Side-chain replacements in a minibinder against a LeuA-like protein

The target was a LeuA-like protein with a dimerization domain, from Actinomycetes, and the sequence used may represent one domain of it. The binding site comprised an exposed β-strand, a neighbouring helix and nearby loops.

Target sequence: MLMNTLTTPDTPISPHSQATAPDPFASRYGRSLPSPLRAEAAGMTWTAFADTYAPTTGPIRLGNWTASAAPQDLLHCRATIAAGDVIRSLSATATGAIGALTDMLYRLGAGVEIVSLHQYDFTGGVATFLLCERDDRRTWAMGNGRTGQESALSALIAAANRLY

Starting minibinder, 67 residues: VYFRFIFFFPDFALILEVSYNKEDGHLSVRIVRKRLRRRGGDDRRDRRRARDLVDKFLDLFLREFRA

A model of the two together, with the target as the first chain:
């Protein structure tokens, strides 16, 4: 299948082929972003989009993450989290990883509230988008991972950094 | 598939709207807080409980729909 092969003679150009540039997530993965995020991200390249919503730098960095079963169907989580130049070992018991990491972030002074969550399944992974809020500021953030949980944690760290 | 859950606190209602599109593999959860009465007071405990409930709900959804 040759996508770029051009041959002559000309065929009529279809008017519907003049669509505006789609959002960068649709261009890369064939799935539309949630509406409000699509409006913000319109016209971005994938690289600009990823750098904006899934930054790899920032004062909050998630290191080692482990989890084990706890009584009452809870999850006991442990993490190493950098907060600027200080690295802390934290633990929390919650219903799952989101609750546990949120607790840890609040103890670090970097807590955020989730306003919406969107997850998309792909071959090879999951993408999560979070709309988060802190002190009347809202931001979107993106995370990726092998599972819905892993991608959600990645997005939550990104949101914490964007709202820091 | 579409679900709506409503939780009541003294000063607000917490509404969770959940949809799942199997064709897209897209899970969407929207959280709305609707103020029920006028208070200038401090409701930090209710806000903390609401936040914990939202996180608990999201964790349960990830375990049930993506396990």
């Amino acid at each position: 299948m040759l996508m770029n092969t051009l041959t002559t003679p000309d065929t009529p150009i279809s008017p519907h082929s003049q669509a505006t540039a789609p959002d960068p997530f649709a261009s890369r993965y064939g799935r539309s972003l949630p509406s409000p995020l699509r409006a913000e991200a319109a016209g971005m390249t994938w690289t600009a989009f990823a750098d904006t919503y899934a930054p790899t730098t920032g004062p909050i960095r998630l290191g080692n993450w482990t989890a084990s079963a706890a009584p009452q169907d809870l999850l006991h989580c442990r993490a190493t989290i950098a907060a600027g130049d200080v690295i802390r070992s934290l633990s929390a018991t919650a219903t799952g990883a989101i609750g546990a990491l949120t607790d840890m972030l609040y103890r670090l002074g970097a807590g955020v509230e989730i306003v919406s969550l969107h997850q998309y399944d792909f071959t090879g992974g999951v993408a999560t988008f979070l709309l988060c809020e802190r002190d009347d500021r809202r931001t979107w953030a993106m995370g990726n991972g092998r599972t819905g949980q892993e991608s959600a944690l990645s997005a939550l760290i990104a949101a914490a950094n964007r709202l820091y | 598939v579409y679900f709506r859950f409503i939780f009541f606190f003294p000063d607000f209602a917490l509404i969770l709207e959940v949809s799942y599109n199997k064709e897209d593999g897209h899970l969407s959860v929207r959280i709305v807080r609707k103020r029920l009465r006028r208070r200038g007071g401090d409701d930090r405990r209710d806000r903390r409980r609401a936040r914990d409930l939202v996180d608990k709900f999201l964790d349960l959804f990830l375990r049930e729909f993506r396990a």

All structures and outcomes described here were computed from models of the interface, not measured.

In the starting model, the binder's third strand paired with target residues V115 to D121, while its helix lay against target T95 to Y106. Each candidate was made from, and compared with, the best design so far, called the baseline.

R51S/D59H left predicted affinity about the same. Binder R51 had rested against target Y106 and E113, whereas serine touched I98 and hydrogen-bonded to T102. Binder D59 had capped the start of the target helix through hydrogen bonds to the backbone of G96 to G99, and histidine made no lasting contact. New interactions, including a salt bridge from binder R48 to target D103, may have offset that loss. The pair was not kept.

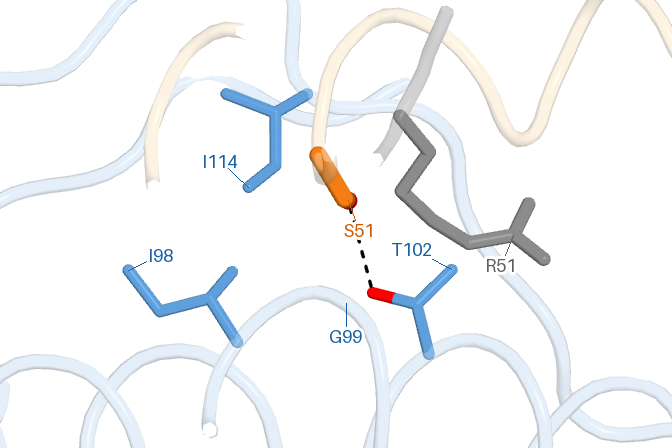
R51S near target I98, G99, T102 and I114, with the old side chain gray, the new one orange and target residues blue. These views use one predicted model apiece and draw its polar contacts as dashes; the text follows the consensus of the predictions, so the two can differ.

R66M decreased predicted affinity. From the binder helix, arginine had formed a hydrogen bond with target Q119 and a salt bridge with D121. Methionine merely lay against D121, probably a poor exchange at this polar patch.

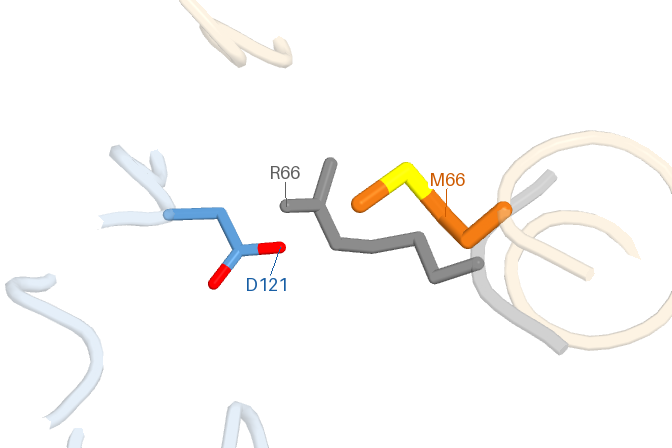
R66M beside target D121.

With D24R/G25V, predicted affinity decreased sharply. Where a binder loop entered the third strand, the backbones of D24 and G25 had bonded to target R31 and D121, respectively. The pose now shifted: binder R24 met target Y120, V25 took over L27's pairing with target Q119, and binder E23 paired with D121. This suggested that the strand had slipped by two residues.

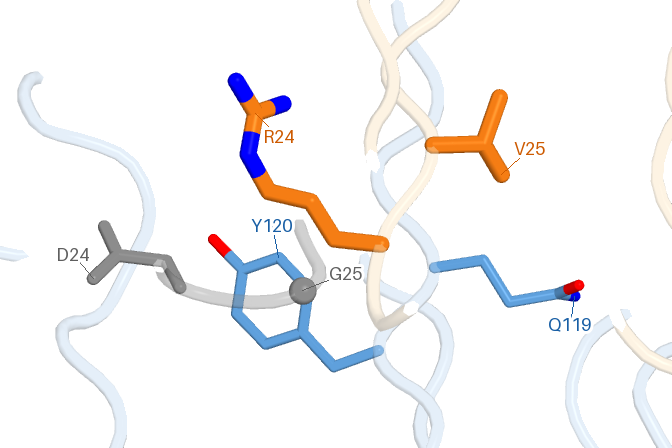
D24R/G25V with target Q119 and Y120.

N21D/D24R increased predicted affinity. Position 21, on the binder's second strand, had no persistent target contact before or after, and R24 retained the backbone hydrogen bond to target R31. The contacts did not explain the gain, although tolerance of R24 here pointed toward valine as the cause of the earlier slip. This candidate became the baseline.

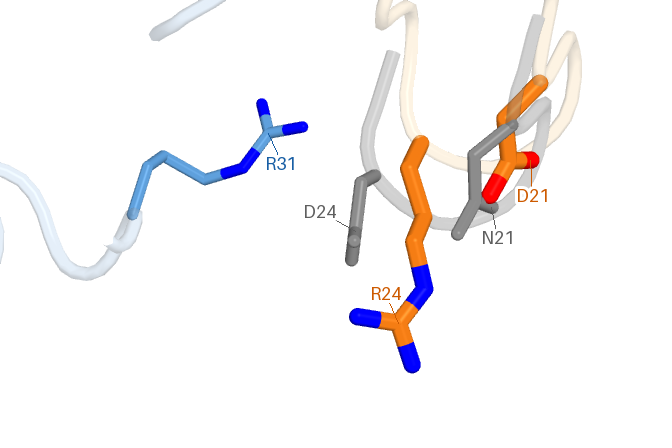
N21D/D24R with target R31.

Predicted affinity decreased with V29I, in the binder's pairing strand. Isoleucine preserved the packing and backbone pairing with target L117 but lost a backbone hydrogen bond to S116. Binder L27 also lost contact with L117, so the extra methyl group may have crowded this surface.

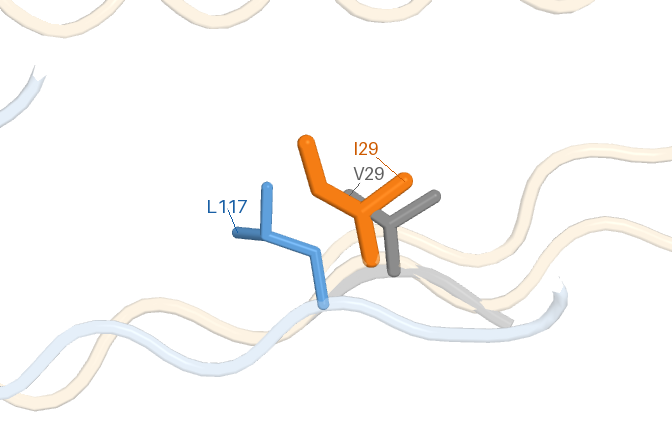
V29I against target L117.

G25N produced an increase in predicted affinity. Glycine's backbone pairing with target D121 gave way to a hydrogen bond from the asparagine side chain, and binder L62 gained contacts with target I98 and L117. An amide suits a carboxylate partner, and both that bond and the closer helix packing may have helped. The baseline now carried N21D/D24R/G25N.

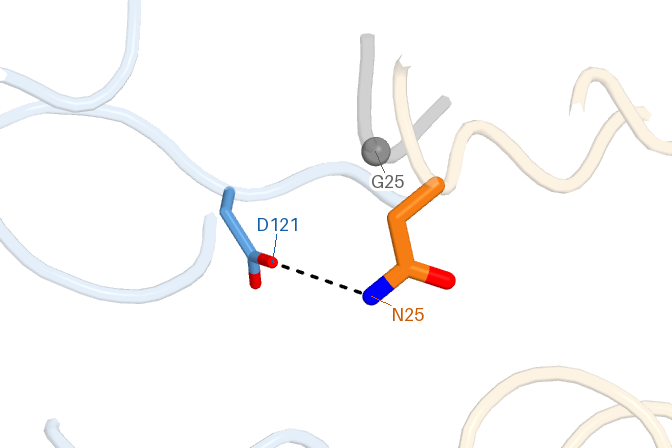
G25N beside target D121.

F65H, in the binder helix, decreased predicted affinity. Neither side chain engaged the target consistently, so the effect was presumably indirect. Among other rearrangements, binder H26 lost its hydrogen bond to target H118, and binder L62 parted from target L117.

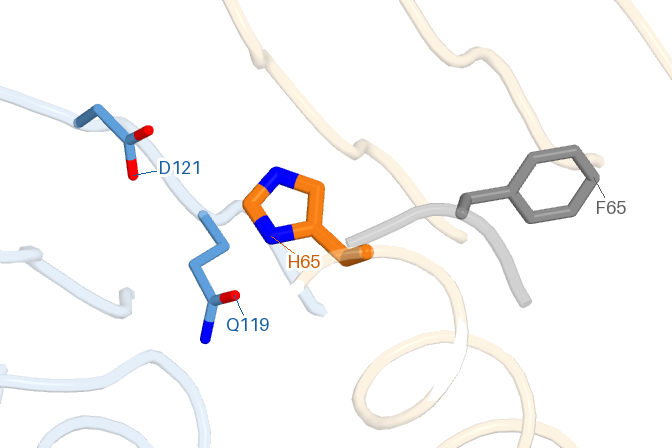
F65H near target Q119 and D121.

A decrease in predicted affinity followed L62V. Leucine had reached from the binder helix to target I98, L117 and Q119. Valine kept the latter two and added G148 and Q149, but no longer met I98, suggesting that it was too short to cover the hydrophobic patch.

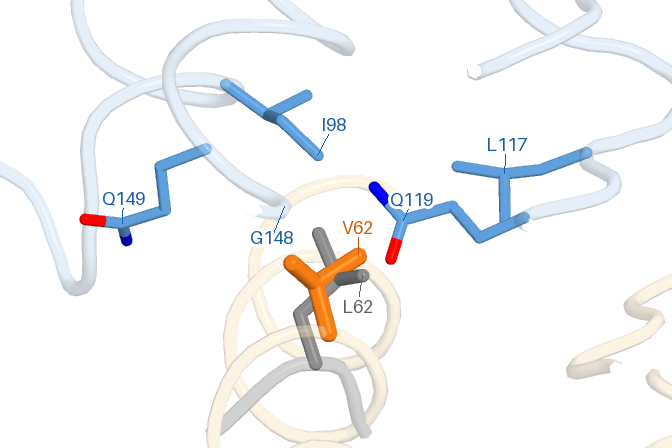
L62V among target I98, L117, Q119, G148 and Q149.

L58A/D59K caused a large decrease in predicted affinity. In the binder helix, alanine gave up leucine's contacts with target I114 and L117. Lysine bonded to the backbone of target D73 and T95 in place of aspartate's helix cap, a role for which a positive charge is poorly suited. The two losses could not be weighed separately.

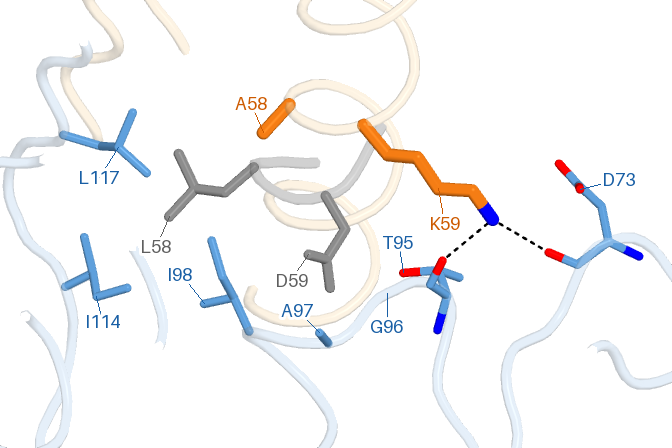
L58A/D59K with target D73, T95 to I98, I114 and L117.

Predicted affinity was essentially unchanged by I31V. Both binder strand residues paired with the backbone of target V115 and rested against it, so isoleucine's additional carbon appeared dispensable. The baseline stayed as it was.

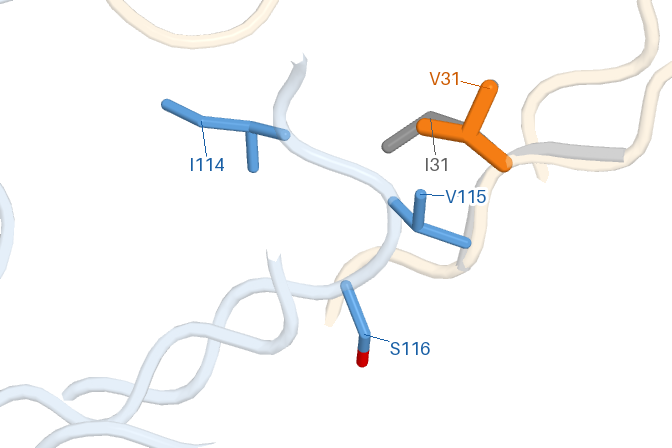
I31V alongside target I114, V115 and S116.

L27N decreased predicted affinity substantially. Within the binder strand, leucine had covered target L117 and paired with the backbone of Q119. Asparagine did neither and bonded to target D121 instead, while binder N25, S28 and V29 lost hydrogen bonds. A hydrophobic side chain here probably helped hold the strand in place.

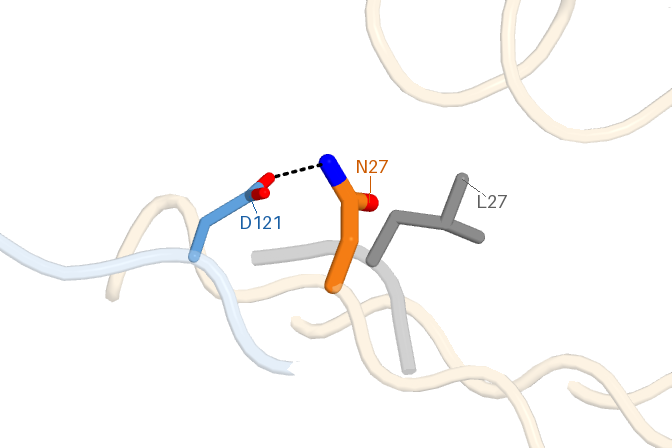
L27N near target D121.

Combining L62V/F65H gave a steep decrease in predicted affinity, larger than with either alone. Binder H65 acquired a hydrogen bond to target D121 that phenylalanine could not make, but V62 retained none of leucine's contacts with target I98, L117 and Q119. The new bond apparently could not make up for the lost packing.

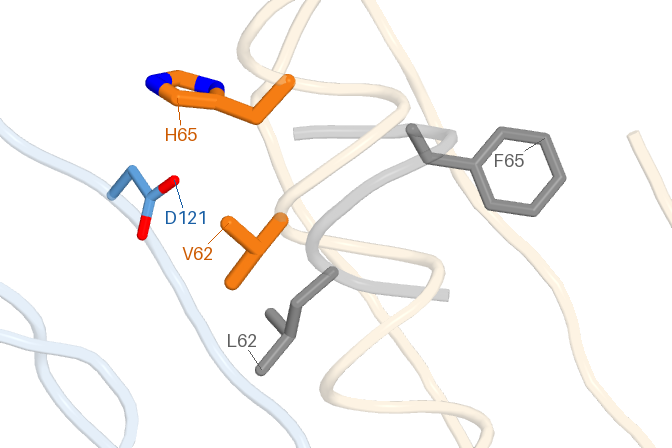
L62V/F65H with target D121.

H26E/R66D made little difference to predicted affinity. On the binder strand, E26 stayed against target Y120 and traded a hydrogen bond with H118 for a salt bridge with R31. On the helix, D66 left target Q119, Y120 and D121 and bonded to the backbone of G148 and Q149. The new polar contacts may have balanced the old, and the pair was not carried forward.

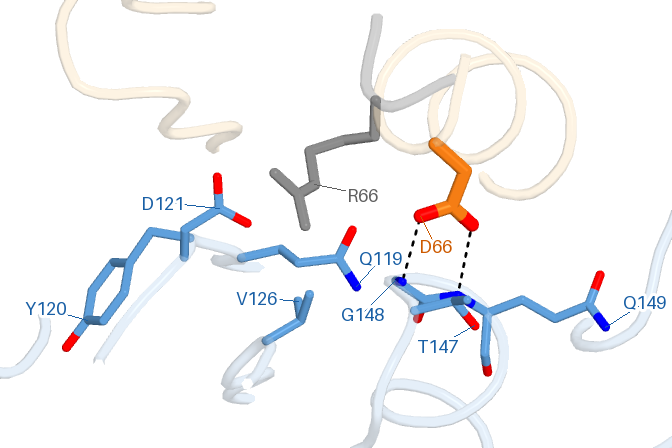
R66D with target Q119 to D121, V126 and T147 to Q149.

For N25G/L58A, predicted affinity decreased. Binder G25 returned to backbone pairing with target D121, and A58 only grazed target I98 and L117, where leucine had lain against I114 and L117. Because the pair undid an earlier gain, the cost of L58A itself remained uncertain.

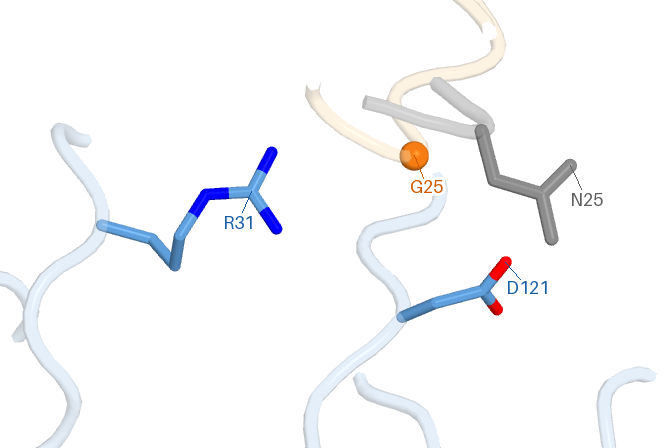
N25G with target R31 and D121.

L62D decreased predicted affinity. The binder's aspartate lost leucine's hold on target I98, L117 and Q119 and found no stable partner. As with valine, the result was consistent with a need for a longer nonpolar side chain.

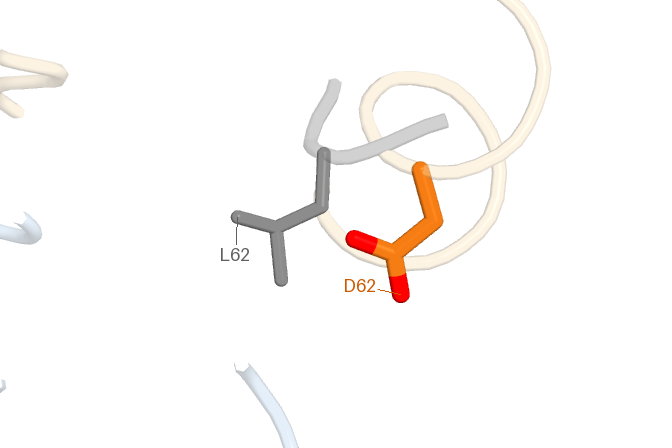
L62D, with no target residue close enough to be drawn.

D55E brought a marked decrease in predicted affinity. From the binder helix, aspartate had contacted target I98 and hydrogen-bonded to T102. Glutamate instead reached the backbone of A97 to G99, which binder D59 capped in the baseline. The pose shifted, and binder I31 lost its packing against target V115. With charge unchanged, the added length was the likely cause.

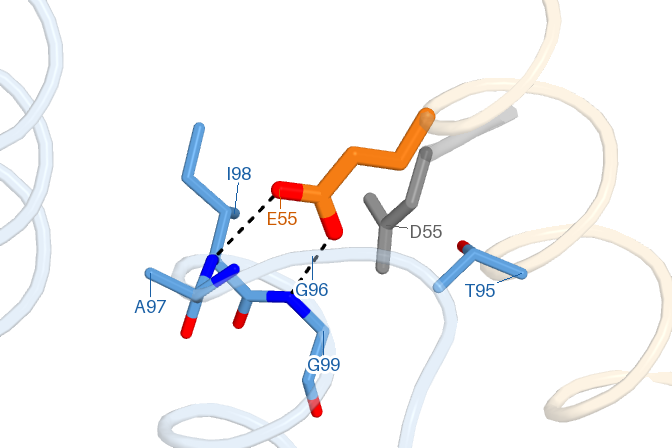
D55E beside target T95 to G99.

The best design overall was N21D/D24R/G25N. Its predicted affinity was much higher than that of the starting design, and its interface was modelled with confidence.

Final sequence: VYFRFIFFFPDFALILEVSYDKERNHLSVRIVRKRLRRRGGDDRRDRRRARDLVDKFLDLFLREFRA

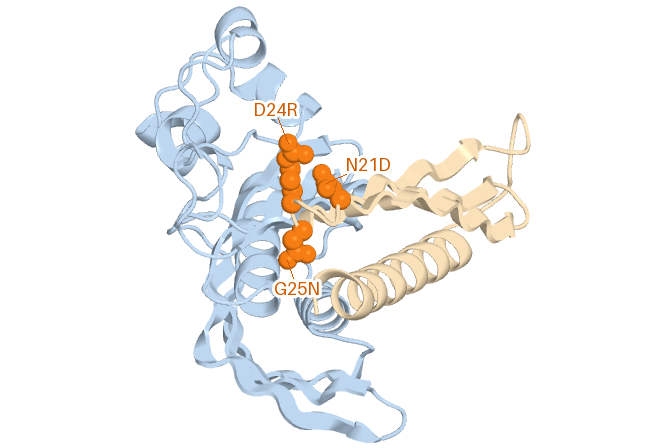
The final complex, with the target pale blue, the binder pale orange and the N21D/D24R/G25N side chains as orange spheres.

The predictions favored a binder strand paired in register with target V115 to Q119. On the binder, this meant leucine at 27, valine at 29, isoleucine or valine at 31, and asparagine at 25 to bond with target D121. Binder D21 and R24 were favored as a pair, for reasons the contacts did not reveal.

On the binder helix, the models preferred leucine at 62 over the target's I98 and L117 patch, a short aspartate at 55 beside target T102, and phenylalanine over histidine at 65. Binder position 66 appeared to want a polar side chain, with arginine reaching target Q119 and D121. Binder L58 and D59 supplied packing and a helix cap, but neither was changed alone, and the cap was lost without net cost in R51S/D59H. The predictions argued against making binder positions 27 or 62 polar, shortening 62, enlarging 29 or 55, combining L58A with D59K and, probably, placing valine at 25.